User: The target is a bacterial acyl-CoA binding protein: MSDSIENNQMELGQIQQDFEQACAKARQLPDVDPSDLLDLYALYKQAVVGDASGPRPGILDLRKQAKFDAWAAIKGMPVTEAMQSYTRRINELIEELYE

The starting nanobody is: QVQLQESGGGLVQAGGSLRLSCAASGNISEDYAMGWYRQAPGKERELVASINAGGGASYADSVKGRFTISRDNAKNTVYLQMNSLKPEDTAVYYCAAHDFGFDYFDLLSRKPYTYWGQGTQVTVSS

Folding the sequences together gives this model.
């Protein structure tokens, strides 16, 4: 019985538990594409910290600029949406490894 | 590294209010999402409210509109304001600090870990 039609109303506890498990799985992914890493970073920061704030990093550190810009681009995203999007992306990346 | 101590539990009549506090040893202001969980007799522990480091809060459907989670980073303390209490809210309430550990891009990724308080009893009489 694989009728895992996800009901649209996941409870908070399940969302956060899935996010925690996704964070643990992320540590085991090899060589993730840099654009995926930026997306995951932004979603993680939105979930755990909230909206991006403070000064944009200067051009002397383009890596920090890219991270900040990715995070700032999703300002306003609700915490549970950020957690779910992060989890979904990690699971997709894991599935791609086994195809 | 993080020790959590809950207080503010007790006996209250239905319709009443309580405010729980969770004092943390160690700085919870930067990378911890804080949560309040509860466990009623014979039931599994459930997350009722969560708040991220920047103050974004989320709630279980069963407590929306009645409970408010907040944090005071200067006091290193998390609160749960519980209003319109019902007998079904009777449980041991636990504070938790979640270190989700991820920063894969910077190689500072840590193993996810959760610190738990000892719990405080809330009893709502009808």
């Amino acid at each position: 019985m694989s009728d895992s039609i996800e009901n649209n109303q996941m409870e908070l506890g399940q969302i956060q538990q899935d996010f925690e498990q996704a964070c643990a799985k992320a540590r085991q992914l090899p060589d993730v594409d840099p654009s995926d890493l930026l997306d995951l970073y932004a979603l993680y920061k939105q979930a755990v910290v909230g909206d991006a704030s403070g000064p944009r990093p200067g051009i002397l550190d383009l890596r920090k600029q890219a991270k900040f810009d990715a995070w700032a681009a999703i300002k306003g995203m609700p915490v549970t949406e950020a957690m779910q999007s992060y989890t979904r992306r990690i699971n997709e990346l894991i599935e791609e490894l086994y195809e | 590294q993080v020790q959590l101590q809950e207080s503010g539990g007790g006996l209250v009549q239905a319709g009443g209010s309580l405010r729980l506090s969770c004092a943390a040893s160690g700085n919870i202001s930067e990378d911890y999402a804080m949560g309040w969980y509860r466990q009623a007799p014979g039931k599994e522990r459930e997350l009722v409210a969560s708040i991220n480091a920047g103050g974004g809060a989320s709630y279980a459907d069963s407590v929306k509109g009645r409970f408010t989670i907040s944090r005071d980073n200067a006091k290193n303390t998390v609160y749960l304001q519980m209003n319109s209490l019902k007998p079904e809210d009777t449980a041991v309430y636990y504070c938790a600090a979640h270190d989700f550990g991820f920063d894969y891009f910077d190689l500072l990724s840590r193993k996810p870990y959760t610190y738990w308080g000892q719990g405080t009893q809330v009893t709502v009489s009808s």

Advisor: All structures and binding changes discussed here are computational predictions, not experimental observations.

User: With each chain numbered sequentially, what do the binder mutations D31E, S58A and F102V do?

Advisor: Together they are predicted to strengthen binding, and this variant becomes the parent. In CDR1, D31 only grazes target V48, whereas the longer E31 reaches a salt bridge with target K45. A58 in CDR2 still rests against target L12. In CDR3, V102 keeps target C23 and Y44 but gives up A26, L40 and Y86. The salt bridge may offset that lost packing, though no mutation can be credited individually.

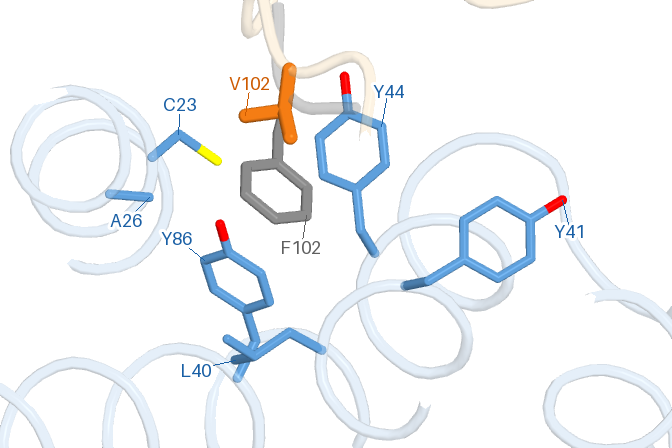
F102V near target C23, L40 and Y44, with the old side chain gray, the new one orange and target residues blue. The close-ups each come from a single predicted structure, whose polar contacts are dashed; the description keeps to bonds found in a majority of the models.

User: What about S50R, G101L and S109V?

Advisor: Predicted affinity is much lower, so the parent stays. R50 in CDR2 keeps serine's hydrogen bond to target Q16, touches target M83 and bonds to the backbone of target A47, which binder N52 releases. In CDR3, faint contacts become a backbone hydrogen bond from L101 to target Y44 and packing of V109 against target R27. These mostly added contacts do not explain the loss.

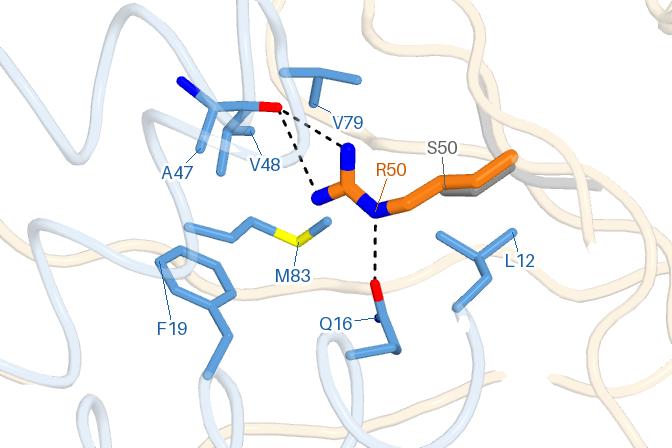
S50R among target Q16, A47 and M83.

User: How does the variant with Y32F, G56F and R110Y fare?

Advisor: It is a far poorer predicted binder and is set aside. In the parent, Y32 in CDR1 brushes target V48, R110 in CDR3 brushes target R27, and G56 in CDR2 has no consistent contact. The variant cannot be placed reliably on the target, leaving the cause unclear.

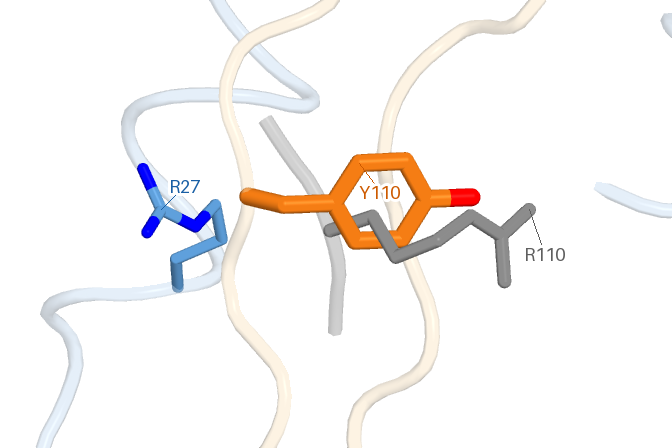
R110Y beside target R27, with the variant overlaid on the parent's pose.

User: And N52E, Y104R and F105L?

Advisor: They bring a large predicted loss and are dropped. The parent's N52, in CDR2, hydrogen-bonds to the target backbone at Q46 and A47. In CDR3, Y104 lies against target L37, L40, Y41 and Y86, and F105 against L37, L38, R63 and K67. The variant's pose is uncertain, but its new charges plausibly suit neither the backbone site nor the largely hydrophobic patch around Y104.

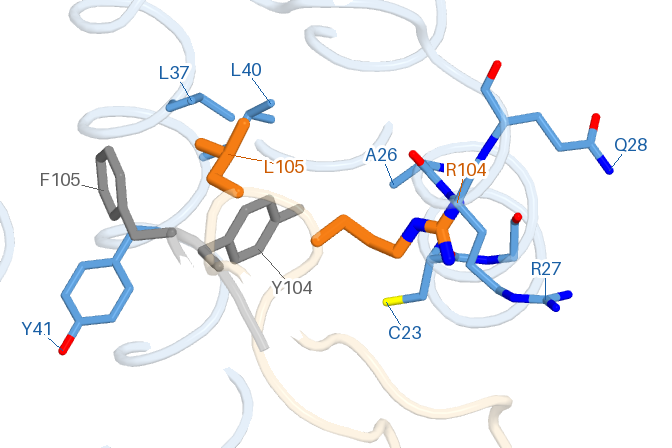
Y104R and F105L overlaid on the parent's pose, near target L37, L40 and Y41.

User: What happens with F100I and F105M?

Advisor: The pair is predicted to weaken binding sharply, and the parent stands. F100 in CDR3 spans target Q16, F19, E20, C23, Y44 and V48, while F105 covers the patch around target L38 and R63. Removing both rings probably sacrifices broad packing, although there is no trustworthy pose to show it.

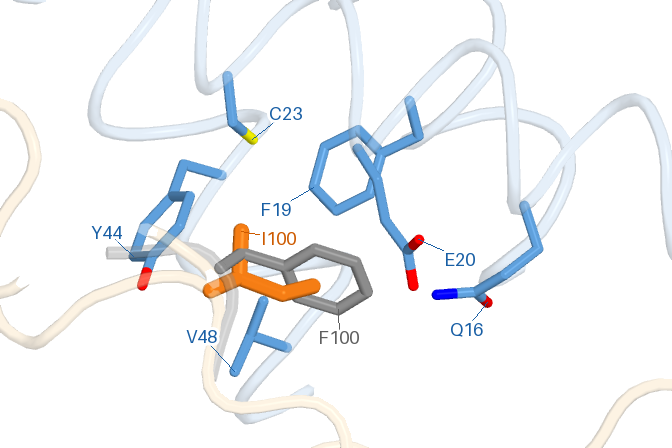
F100I among target F19, E20, C23 and Y44.

User: What do Y32L, A58V and P112L give?

Advisor: This variant is predicted to bind much worse and is discarded. In the parent, Y32 skims target V48, A58 meets target L12, and P112 in CDR3 sits against target E20 and A24. Losing proline's rigidity or adding bulk at 58 could matter, but without a dependable structure these remain guesses.

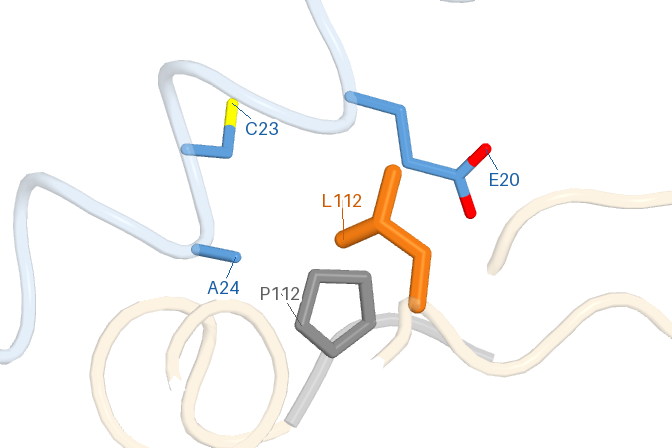
P112L near target E20, C23 and A24, superimposed on the parent's pose.

User: How about D106N alone?

Advisor: Predicted affinity is about the same, so D106 stays. The neutral amide loses this CDR3 residue's salt bridge to target R63, and binder F105 also loses its packing there. That ion pair appears to contribute little, perhaps because water competes for the charges.

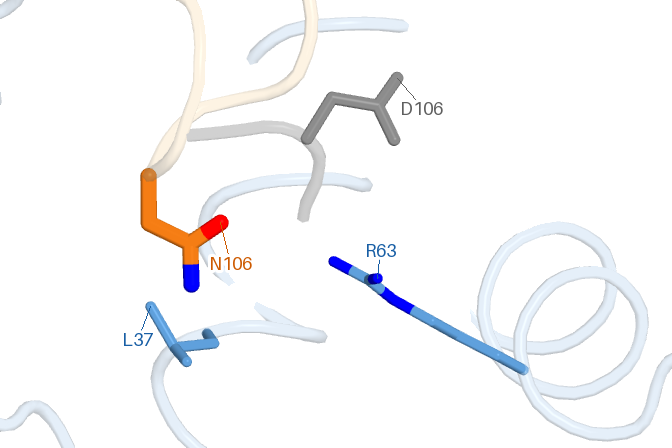
D106N near target L37 and R63, with the parent overlaid on the variant's pose.

User: What comes of Y32T with Y104M?

Advisor: The result is a better predicted binder, which becomes the parent. T32 gives up tyrosine's marginal contact with target V48. M104 keeps target L37 and L40 and adds A26, while losing Y41 and the packing and hydrogen bond with Y86. Flexible, nonpolar methionine may fit this hydrophobic patch more comfortably, but its effect cannot be separated from that of Y32T.

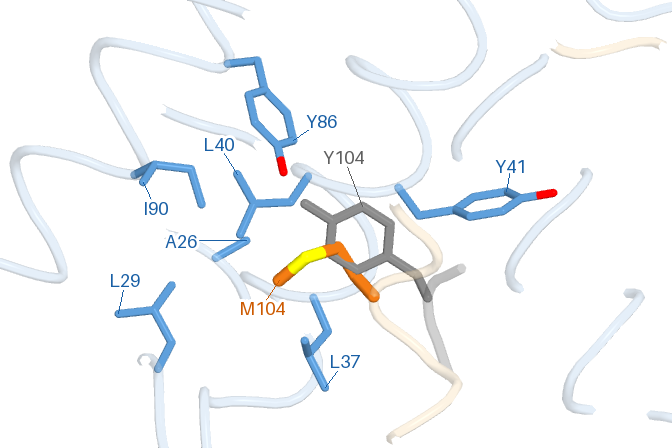
Y104M among target A26, L37, L40 and Y86.

User: What do N52D, G101S and S109T do to this parent?

Advisor: They are predicted to weaken binding greatly and are not kept. The parent's N52 bonds to the backbone of target Q46 and A47, the G101 backbone bonds to target Y44, and S109 just reaches target R27. The new contacts are unknown, but aspartate lacks asparagine's hydrogen-bond donor and would be a poor partner for backbone carbonyls.

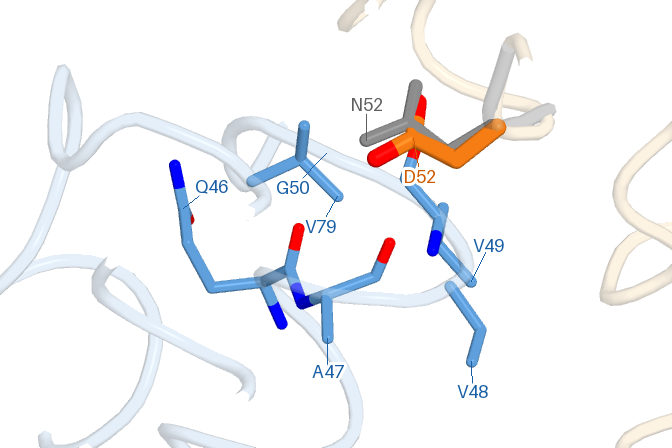
N52D near target Q46, A47, V48 and V49, overlaid on the parent's pose.

User: And if N52D is paired with R110Y?

Advisor: Predicted affinity is again far lower, and the parent remains. No reliable pose emerges to show what becomes of the N52 bonds or of R110's backbone hydrogen bond to target R27. Every variant with an acid at 52 fares badly, suggesting the amide matters, though R110Y also appears in an earlier loss.

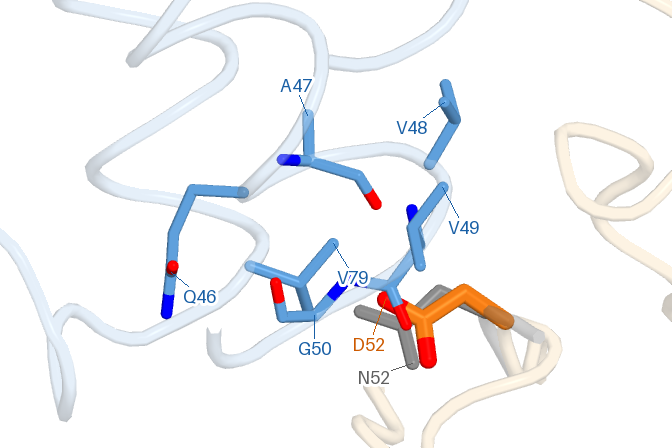
N52D superimposed on the parent's pose, beside target Q46 through G50 and V79.

User: What does F100L do by itself?

Advisor: It causes a large predicted loss, so F100 is retained. Leucine keeps target F19, E20 and Y44 and picks up C23, but no longer reaches Q16 or V48. Binder H98 also loses its hydrogen bond to target Q16, and new salt bridges elsewhere do not compensate. A flat ring seems to fill this site better than a branched aliphatic side chain.

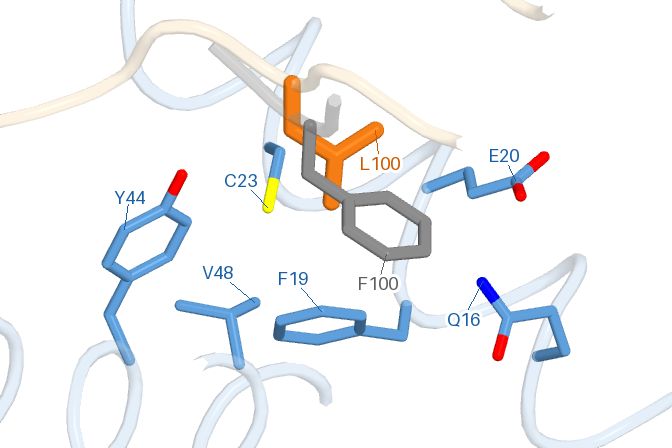
F100L among target Q16, F19, Y44 and V48.

User: And G101D?

Advisor: It is predicted to bind far worse, and glycine stays. The parent's G101 backbone hydrogen-bonds to target Y44, while the variant has no convincing placement. Since the leucine and serine variants also lose heavily, albeit with other mutations, the loop may need glycine's small size or backbone freedom.

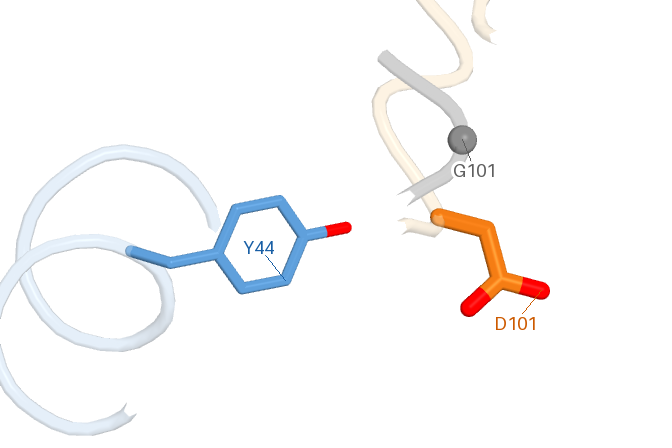
G101D beside target Y44.

User: What is the effect of S109G?

Advisor: Predicted binding is essentially unchanged, and the parent is kept. Serine and glycine both make only glancing contact with target R27, so the hydroxyl probably adds little.

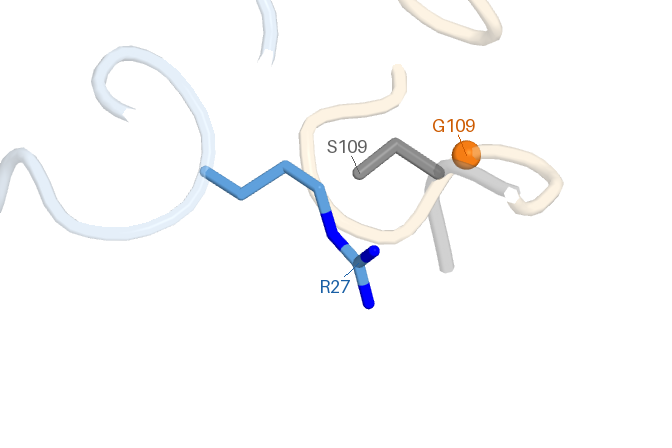
S109G beside target R27.

User: How do M34F, V102I and M104F compare with the parent?

Advisor: They make a poorer predicted binder and are left behind. Position 34 in CDR1 has no lasting target contact either way. I102 engages target C23 and Y44 more than this parent's valine does, while F104 keeps target L40 but trades A26 and L37 for Y41 and Y44. Binder N52 loses its hold on target Q46 and V49. The added bulk may shift the fit, with no single mutation clearly responsible.

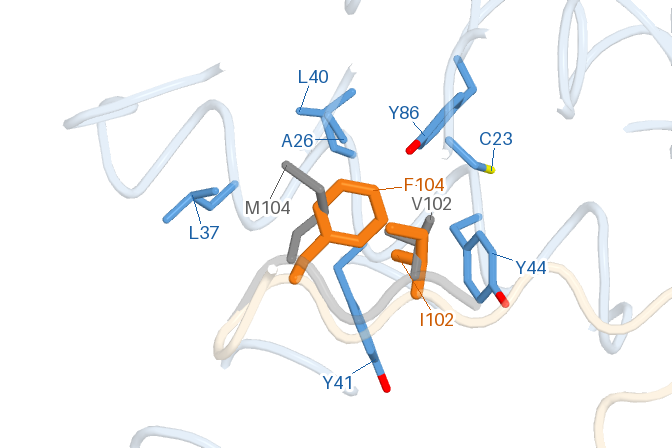
M104F and V102I among target C23, L37, L40, Y41 and Y44.

User: What about A33M?

Advisor: Predicted affinity is much higher, making this variant the parent. A33 in CDR1 makes no stable contact, whereas methionine reaches target V48 and M83, probably filling unused hydrophobic space. Binder F100 also regains target C23 and D106 forms a salt bridge with target R63, although H98 loses its hydrogen bond to target Q16.

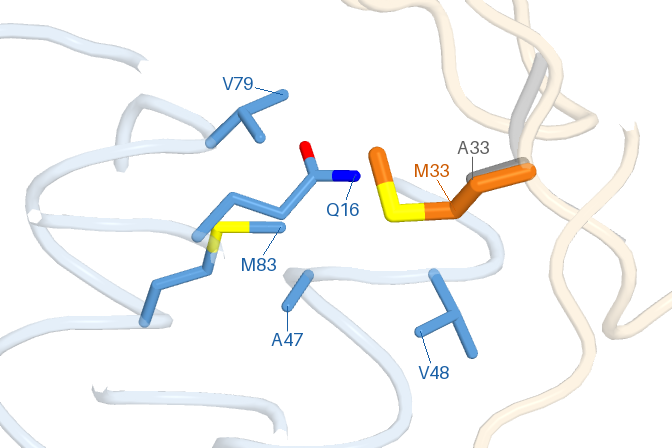
A33M near target Q16, V48 and M83.

User: What follows from E31Q and F100Y?

Advisor: There is no clear predicted gain or loss, so neither is adopted. Q31 keeps target V48 but loses the salt bridge to K45, suggesting that the charge is dispensable here. Y100 preserves most of the ring's packing and hydrogen-bonds to target Q16, while backbone bonds to target R27 and, from binder G101, to Y44 disappear.

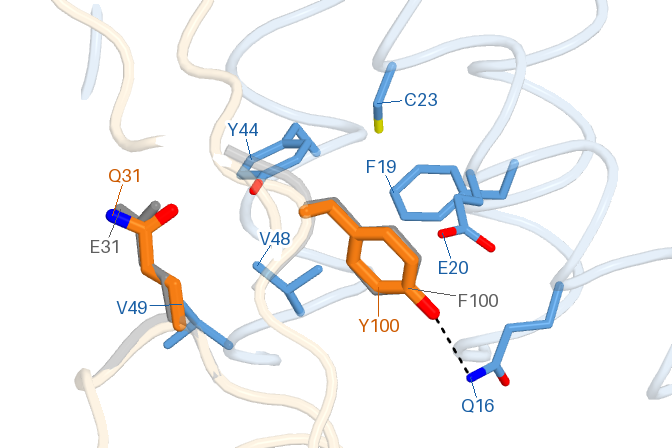
F100Y and E31Q with target Q16, F19, Y44 and V48.

User: And F100H with D106E?

Advisor: Predicted affinity holds roughly level, and the parent stays. H100 keeps target F19, E20, C23 and Y44 and the backbone bond to R27. E106 only skirts target R63 and K67, where aspartate forms salt bridges. Histidine loses target Q16 and V48 just as leucine does in the earlier parent, so ring shape may matter more than those particular contacts.

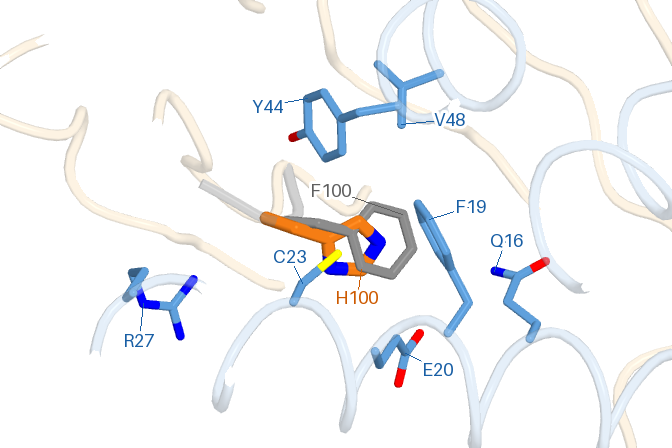
F100H among target F19, E20, C23, R27 and Y44.

User: Which design is best overall?

Advisor: The best carries D31E, Y32T, A33M, S58A, F102V and Y104M, and is predicted to bind far better than the starting nanobody, with a confidently modelled interface. Its sequence is: QVQLQESGGGLVQAGGSLRLSCAASGNISEETMMGWYRQAPGKERELVASINAGGGAAYADSVKGRFTISRDNAKNTVYLQMNSLKPEDTAVYYCAAHDFGVDMFDLLSRKPYTYWGQGTQVTVSS

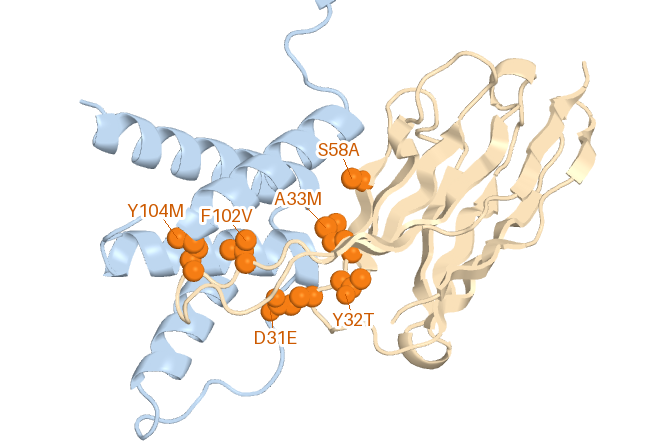
The whole final complex, with the target pale blue, the binder pale orange and side chains that differ from the start as orange spheres.

User: What does this target want from a binder?

Advisor: The predictions favor hydrophobic packing against its helices. They favor an aromatic ring at binder position 100, against target F19, C23 and Y44, and a long nonpolar side chain at 33, against target V48 and M83, where methionine gives the only gain traceable to one mutation. Binder M104 and F105 cover the patch around target L37, with V102 against target C23 and Y44, though the evidence for these comes from combined mutations.

They also favor keeping the neutral amide of binder N52, which joins the A53 and G54 backbones in hydrogen-bonding to the target backbone from Q46 to V49. Salt bridges from binder positions 31 and 106 seem less important, as does the side chain at 109. The predictions argue against an aliphatic residue at 100, against replacing G101 and, less conclusively, against an acid at 52.